The target was a four helix bundle protein from Chloroflexota, and the sequence used, which may be one domain of it, was: MKSLLQSIGAANLLVSRLERLSADSYWAHQASGVRGSLLRLIERYERTSQLSDQELRSLENALQMGYRLLSYAAKEISSSH

The binder was a nanobody, numbered sequentially along the chain as shown, and its starting sequence was: QVQLVESGGGVVQAGGSLRLSCAASGSDFIIRRSAWYRQAPGNVRRLVAAISNIDGSTNYEDSVRGRFTISRDNAENTVSLQMNSLKPEDTAIYYCNVIARRSGSAASLISWGQGTQVTVSS

Folding the sequences together gives this model.
């Protein structure tokens, strides 16, 4: 099980990667939603140095969705004709 | 990018006090959270105390509550840990940790100091 600080580090990196998706990508709208969720949880951690069990589950879910969106975006770019 | 310099570690008798200090340097960052972690030999690095640079809220590990005080200097990007009533169990390498944001970025930067040894003898 990853430490909370490790998960927050992963969330920050993922925020950066989702921000870098092209505005023209089909997945950009969904990426914006996931990025917003990650940022809210990061800000919660910055204030309290902890997350509730529910917030930890939300963080894990948002991380998985963000990685999946990056994978879909990469597949979209490699698809031609 | 954010450079952290710790000071104030050393050897002290049980019951004594030490004050650790961590100075953050660099340009174009805004600190959002400062913390001290410690690592005893053979153990994982664990949170000791944290302070939010946003609203001043603090959080302490249960074993140090009432003995340790984290504080920050608003003007100097410095975080300190006052350690009173020290016990041999407090012996560890203490690390300064900062979460900062570069101006104009949504993402945070996580930085660590090099660590300072605290040894509490019986």
């Amino acid at each position: 099980m990853k430490s909370l600080l490790q998960s927050i580090g992963a969330a920050n990196l993922l925020v950066s990667r989702l921000e870098r998706l092209s505005a023209d990508s089909y997945w950009a709208h969904q990426a914006s939603g996931v990025r917003g969720s990650l940022l809210r949880l990061i800000e919660r951690y910055e204030r309290t140095s902890q997350l509730s069990d529910q917030e930890l589950r939300s963080l894990e879910n948002a991380l998985q969705m963000g990685y999946r969106l990056l994978s879909y975006a990469a597949k979209e770019i490699s698809s031609s004709h | 990018q954010v450079q952290l310099v710790e000071s104030g570690g050393g050897v002290v008798q049980a019951g004594g006090s030490l004050r650790l200090s961590c100075a953050a340097s660099g340009s174009d960052f805004i600190i959002r959270r400062s913390a001290w972690y410690r690592q005893a030999p053979g153990n994982v690095r664990r949170l000791v105390a944290a302070i939010s640079n946003i609203d001043g809220s603090t959080n302490y590990e249960d074993s140090v509550r009432g003995r340790f005080t984290i504080s920050r200097d608003n003007a100097e990007n410095t975080v300190s840990l006052q350690m009173n009533s020290l016990k041999p169990e407090d012996t560890a390498i203490y690390y300064c940790n900062v979460i900062a944001r570069r101006s104009g970025s949504a993402a945070s930067l996580i930085s660590w100091g090099q660590g300072t040894q605290v040894t509490v003898s019986s």

Every statement about binding here was inferred from predicted structures; nothing was measured in the laboratory.

The first design combined three changes to the starting nanobody: T58I in CDR2, and A106L and L109F in CDR3. Together they were expected to hurt, and the starting nanobody stayed the incumbent. Only A106 had been touching the target, where its small methyl group lay against the target's L39; T58 and L109 had no lasting contact. The new side chains could not be placed reliably, so their contacts cannot be read. All three were bulkier or greasier than what they replaced, and one plausible reading is that the loops could not absorb so much added bulk at once. Which change was responsible was left open.

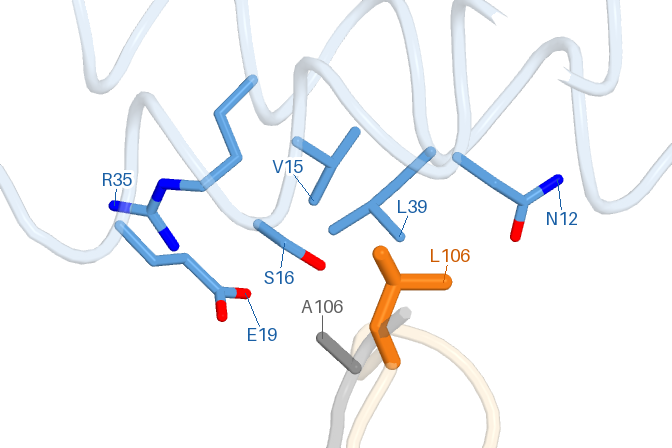
Close-up of A106L, with the old side chain in gray, the new one in orange and the target's N12, V15, S16, E19, R35 and L39 in blue. Throughout, dashed lines are the polar contacts of just the one model drawn; the text follows the consensus of the predictions, so the two can differ.

The next design paired N59D, in CDR2, with R101S, in CDR3. The modelled interaction got much weaker, and neither change was kept. In the incumbent, N59 rested against the target's S49, while R101 came only loosely near the target's E43. The model gave no dependable position for either replacement. The pair removed one positive charge and added one negative charge, and R101 had sat close to an acidic target residue, so a poorer charge match may have contributed. The two effects cannot be separated.

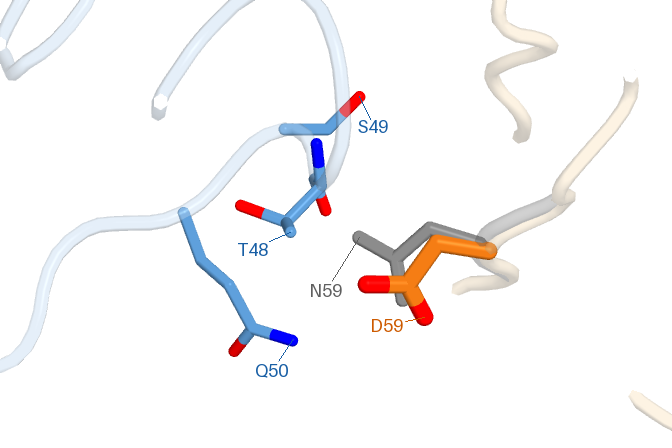
Close-up of N59D, laid onto the earlier design's pose, with the target's T48, S49 and Q50.

A106L then returned, this time with S57T in CDR2. This pair was expected to help, and the design became the incumbent. L106 now reached the target's E19 instead of L39, presumably touching the carbon part of that side chain, and the binder's neighboring I110 gained contact with the target's L5. T57 stayed where S57 had been, in slight contact with the target's R47. The larger leucine probably offered more nonpolar surface than alanine, but S57T came with it and may have shared in the gain.

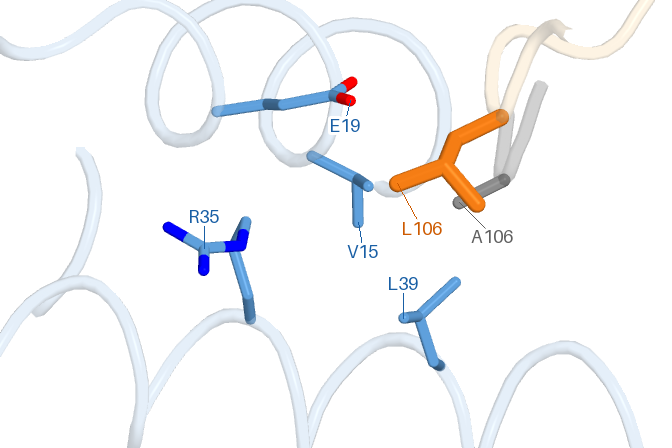
Close-up of A106L, with the target's V15, E19, R35 and L39.

T58I was next tried alone. It left the predicted strength essentially unchanged, and the incumbent was retained. Neither T58 nor I58 had a lasting contact with the target, which fits the flat result. A new hydrogen bond appeared elsewhere, between the binder's Y37 and the target's Y45, without any visible benefit. At a position facing away from the target, swapping a polar side chain for a greasy one seemed to matter little.

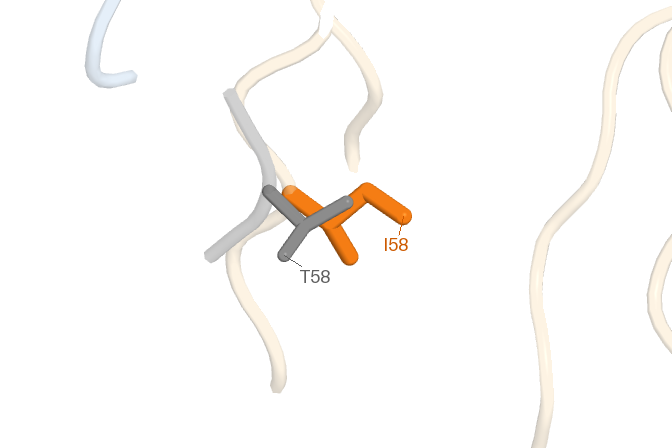
Close-up of T58I, where no target residue is close enough to be drawn.

Two changes followed together, D55V in CDR2 and S108L in CDR3. The design was expected to bind far more weakly and was dropped. D55 had formed a salt bridge with the target's R47, and valine, having no charge, cannot do so. S108 had only light contact with the target's N12 and E46, and leucine there would put a bulky nonpolar group beside two polar residues. Either loss could account for the result, and the design did not show which did.

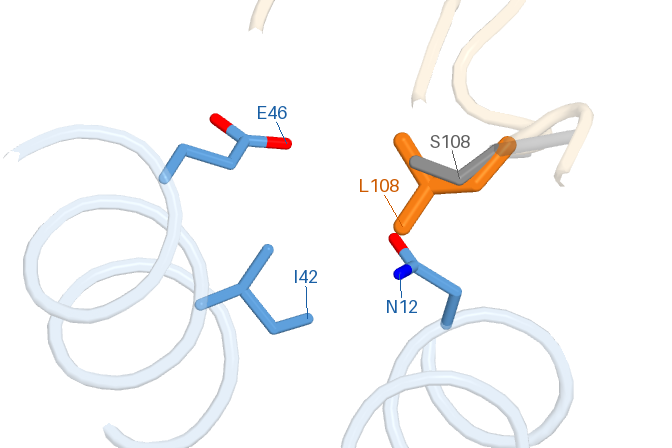
Close-up of S108L, laid onto the earlier design's pose, with the target's N12, I42 and E46.

Another design carried S52V in CDR2 with S108G and I110L in CDR3. No real change in the modelled interaction resulted, so the incumbent stood. V52 kept the contact with the target's R47. G108 formed a hydrogen bond to the target's N12 through its own backbone, which needs no side chain, and L110 touched the target's G9 as well as L5. Against this, the binder's I54 lost its contact with R47 and L106 lost its contact with E19, while the side chain of N59 exchanged a hydrogen bond to the backbone of the target's T48 for one to S49. Gains and losses may simply have offset each other.

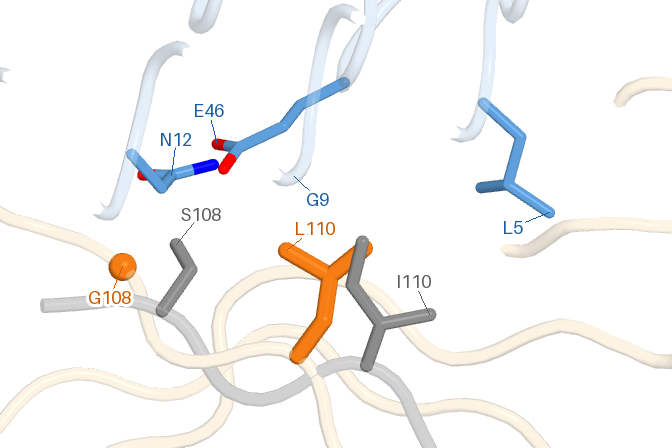
Close-up of I110L and S108G, with the target's L5, G9, N12 and E46.

A single change in CDR1, R32H, came next. It was expected to hurt badly, and R32 was kept. In the incumbent this arginine lay against the target's E46 and formed a salt bridge with it. Histidine is shorter and mostly uncharged at neutral pH, so it is a weak substitute for that pairing. The model found no trustworthy placement for H32, but the loss of a charge partner for E46 is the likely cause.

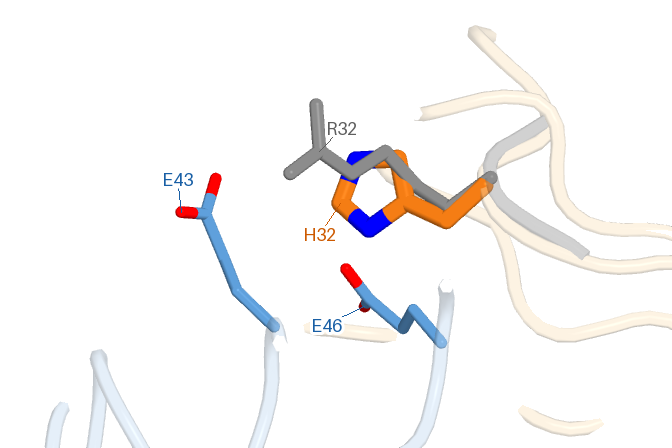
Close-up of R32H, laid onto the earlier design's pose, with the target's E43 and E46.

In CDR3, I110V removed a single methylene group from the binder. Even so, the predicted interaction became much weaker, and I110 remained. The isoleucine had been resting on the target's L5, and valine, equally nonpolar but smaller, probably fills the space beside that leucine less well. The size of the drop is still surprising for so small a change, and the contacts explain it only in part.

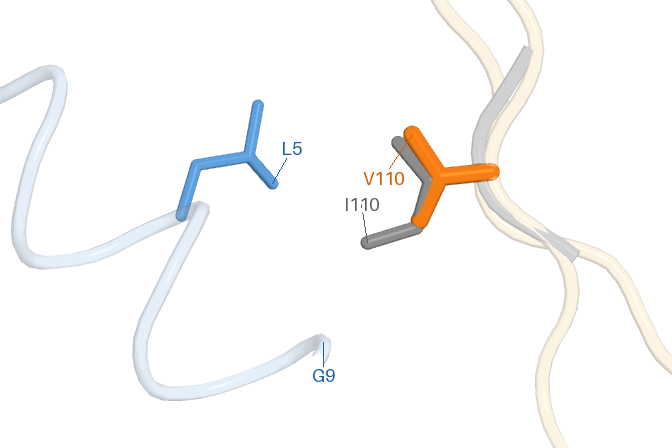
Close-up of I110V, laid onto the earlier design's pose, with the target's L5 and G9.

D55S and A107T were then introduced together, one in CDR2 and the other in CDR3. The combination was expected to hurt, and neither was carried forward. D55 was still paired with the target's R47, and serine has no charge with which to hold an arginine. A107 had only slight contact with the target's S16, so its replacement by the larger, more polar threonine is harder to judge. The lost salt bridge is the simpler explanation, though not a proven one.

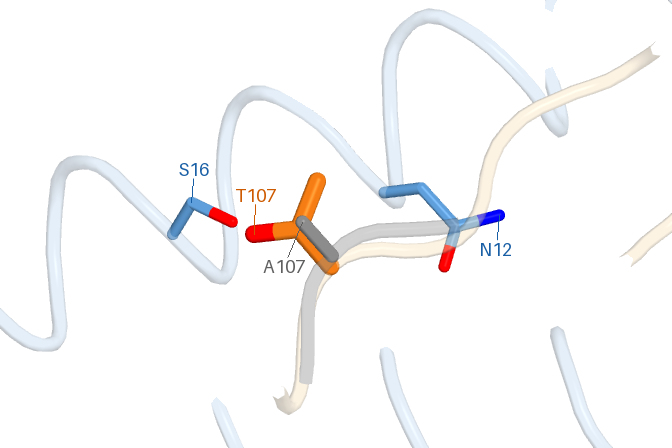
Close-up of A107T, laid onto the earlier design's pose, with the target's N12 and S16.

Three CDR2 changes were made in a single design: I54E, D55Q and N59T. The modelled interaction weakened, and the incumbent was unchanged. I54 had covered part of the target's R47, D55 had formed a salt bridge with the same arginine, and the side chain of N59 had hydrogen bonded to the backbone of the target's T48. In the new design the negative charge was moved from position 55 to position 54, and the nonpolar contact was given up. That rearrangement may not have suited R47, but with three changes at once no single one can be blamed.

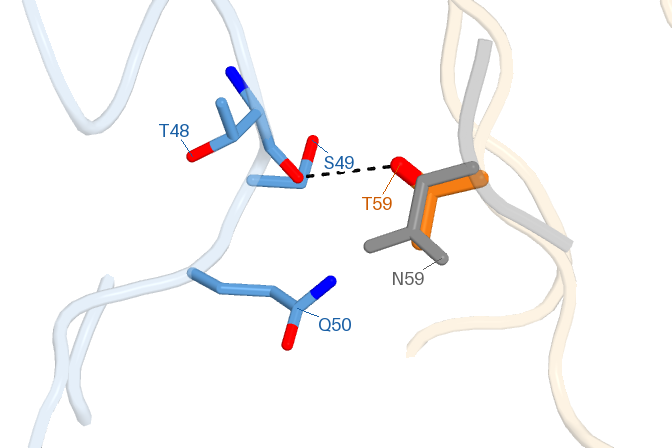
Close-up of N59T, with the target's T48, S49 and Q50.

S52Y, also in CDR2, was tested by itself. It was expected to hurt, and S52 was retained. The serine sat directly against the target's R47. Tyrosine is far larger, and although an aromatic ring can often lie well against an arginine, here it probably needed more room than the close contact allowed. Valine at the same position, tried earlier in company, had kept its contact with R47, which is consistent with a limit on size.

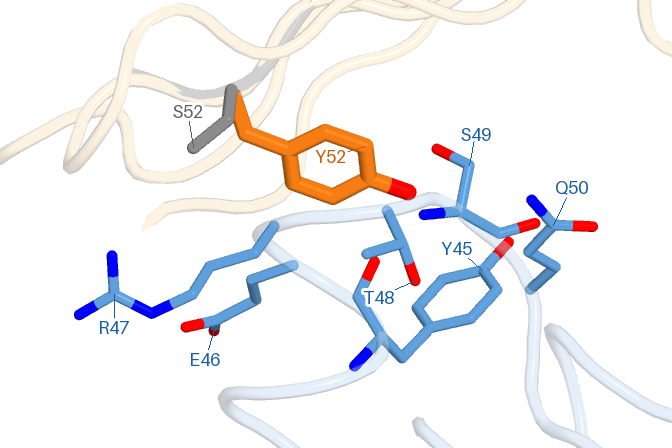
Close-up of S52Y, laid onto the earlier design's pose, with the target's Y45, E46, R47, T48, S49 and Q50.

The neighboring residue was changed next, as N53S alone. This was expected to help greatly, and the design became the new incumbent. Neither N53 nor S53 had a lasting contact with the target, so the benefit could not have come from a direct one. The changes appeared nearby and further off: the side chain of the binder's S52 gained a hydrogen bond to the backbone of the target's E46, and L106 now reached the target's L39 as well as E19. The smaller serine may have let the CDR2 loop settle closer, but the contacts do not establish this.

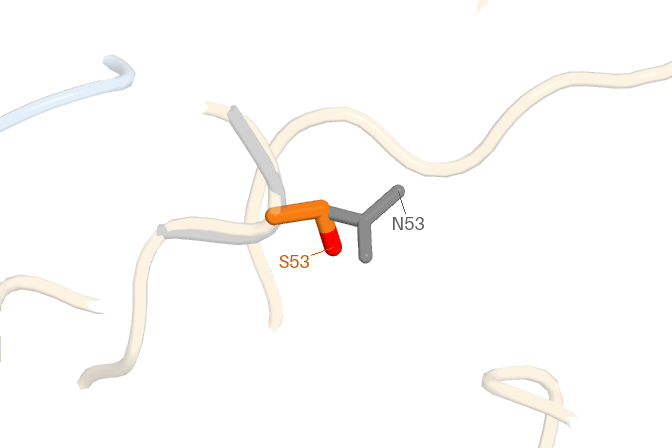
Close-up of N53S, where no target residue is close enough to be drawn.

S105R placed a long, positively charged side chain in CDR3. Made alone, it was expected to weaken binding severely, and it was not kept. S105 had no lasting contact with the target, so no interaction was lost directly. The bulk and charge of arginine may have disturbed the loop beside L106, but the model offered no reliable position for R105, and the contacts leave the result largely unexplained.

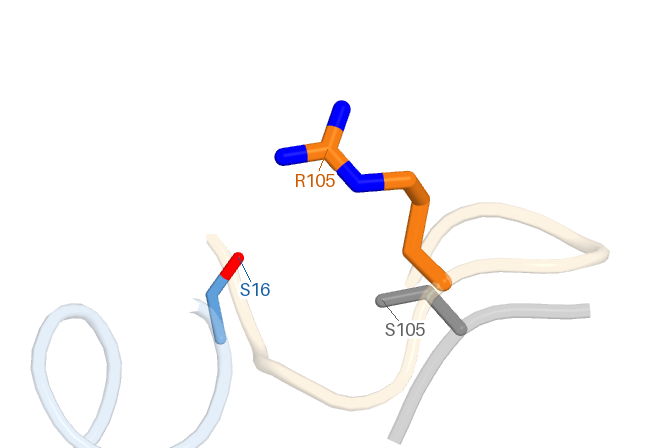
Close-up of S105R, laid onto the earlier design's pose, with the target's S16.

R32L in CDR1 and L106V in CDR3 were combined in the following design. The predicted interaction became far weaker, and both original residues stayed. Leucine cannot form the salt bridge that R32 made with the target's E46, and it leaves that acid facing a nonpolar group. Valine is smaller than the leucine that had touched the target's E19 and L39. The lost charge agrees with the earlier failure of histidine at position 32, while the share due to L106V is unknown.

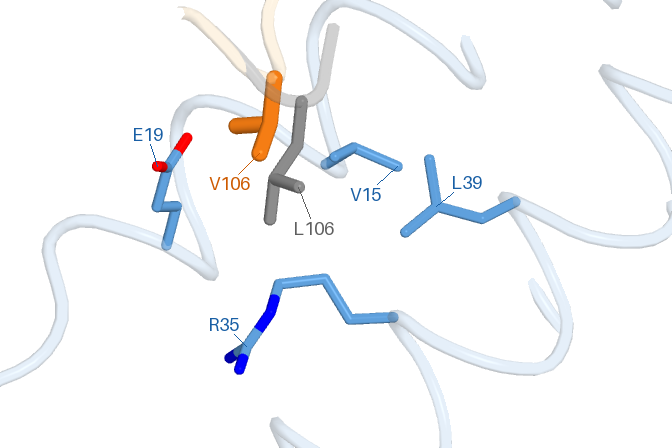
Close-up of L106V, laid onto the earlier design's pose, with the target's V15, E19, R35 and L39.

The next design joined S34M in CDR1 with T58I in CDR2 and S105R in CDR3, the latter two having each been tried alone before. The combination was expected to help, and it replaced the incumbent. M34 and I58 had no lasting contact with the target, and R105 came only loosely near the target's E19, an oppositely charged residue. The binder's R33 even lost its contact with the target's E46. The contacts therefore do not account for the gain. S105R had looked harmful alone, so its effect evidently depended on its surroundings, and no design showed which partner mattered.

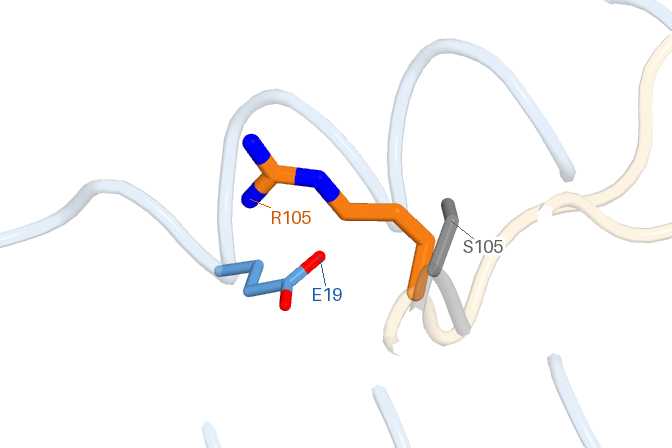
Close-up of S105R, with the target's E19.

R33H, in CDR1, was combined with I99A and L106I, both in CDR3. The design was expected to be much weaker, and the incumbent was kept. R33 had hydrogen bonded to the target's Y45 and S49, I99 had covered Y45 and E46, and L106 had rested against E19 and L39. Alanine offers much less nonpolar surface than isoleucine, and histidine is shorter than arginine, so several contacts were probably reduced at once. Their separate contributions cannot be told apart.

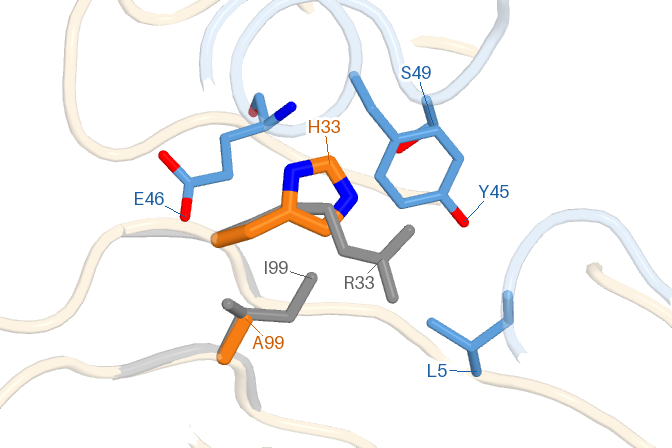
Close-up of R33H and I99A, laid onto the earlier design's pose, with the target's L5, Y45, E46 and S49.

D55E in CDR2 was paired with A107M in CDR3. The modelled interaction became much weaker, and neither change was adopted. This was despite local gains: D55 had by now only loose contact with the target's R47, while E55 formed a salt bridge with it, and M107 lay against the target's N12, L13 and S16. Elsewhere, the binder's S52 lost its hydrogen bond to the backbone of E46, I54 its contact with R47, and L106 its contact with E19. The longer side chains may have gained their own contacts at the expense of their neighbors'.

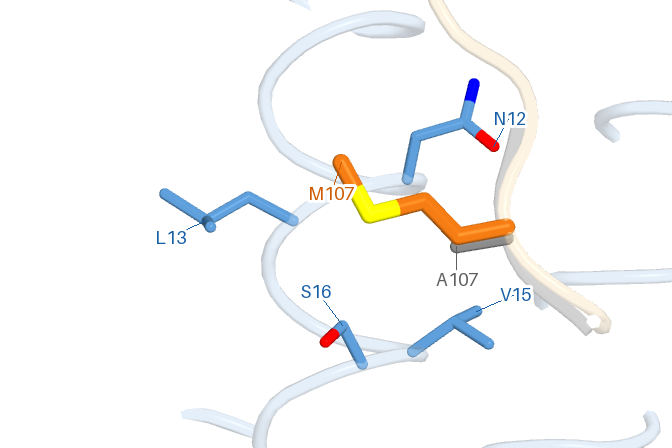
Close-up of A107M, with the target's N12, L13, V15 and S16.

R33Y was made alone in CDR1. It was expected to hurt badly, and R33 was retained. The contacts gave little warning: Y33 kept the hydrogen bonds to the target's Y45 and S49 and touched E46 and S49 as well as Y45. The only recorded loss was the contact between the binder's A107 and the target's N12. Tyrosine lacks arginine's positive charge, which may matter near the acidic E46, but the contacts alone do not explain so large a drop.

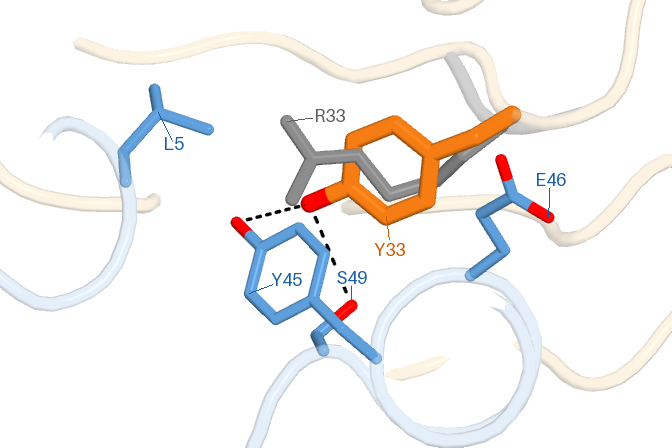
Close-up of R33Y, with the target's L5, Y45, E46 and S49.

The best design overall was therefore the one that had added S34M, T58I and S105R to the earlier S57T, A106L and N53S. It was predicted to bind far more strongly than the starting nanobody, and its sequence was: QVQLVESGGGVVQAGGSLRLSCAASGSDFIIRRMAWYRQAPGNVRRLVAAISSIDGTINYEDSVRGRFTISRDNAENTVSLQMNSLKPEDTAIYYCNVIARRSGRLASLISWGQGTQVTVSS

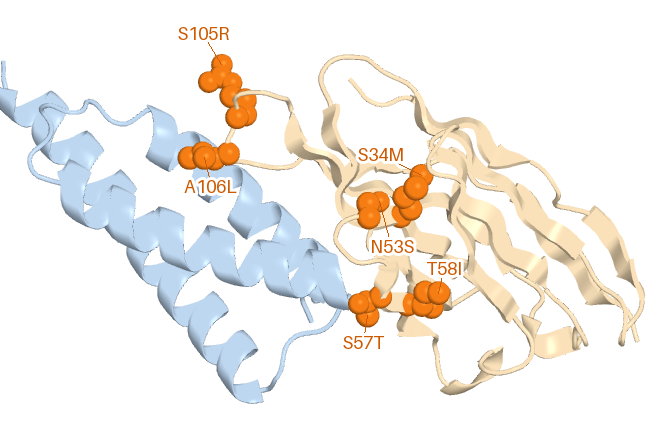
The whole final complex, with the target in pale blue, the binder in pale orange and the side chains that differ from the start shown as orange spheres.

Taken together, the predictions favor a binder that meets this target with positive charge in CDR1, a compact CDR2 and a nonpolar CDR3. At position 32 they favor arginine, which pairs with the target's E46; histidine alone, and leucine in company, were both expected to be much worse. Arginine is also favored at 33, beside the target's Y45 and S49, since tyrosine fared badly there even with its contacts intact.

In CDR2, a small residue is favored at 52, against the target's R47: tyrosine was expected to hurt, while valine was tolerated in company. Serine at 53 gave a large predicted gain without touching the target, a reminder that residues behind an interface can matter. Aspartate at 55 is the cautious choice, because every design that replaced it was predicted to be weaker. Each of those designs carried other changes, however, and the salt bridge to R47 had faded in the best design. Asparagine at 59 deserves similar caution for the same reason of mixed changes.

In CDR3, the predictions favor nonpolar side chains that fill their space. Isoleucine at 110 suits the target's L5 and I8; valine was expected to be much worse, though leucine was tolerated in company. Leucine at 106 reaches the target's E19 and L39, and it appeared in every improved design, but its own share was never isolated. Small residues seem safest at 107 and 108, near the target's N12, although the larger ones were tested only alongside other changes. What the predictions advise against is losing the charge at 32 or 33, crowding position 52, trimming I110, and adding S105R without the changes that accompanied it in the best design.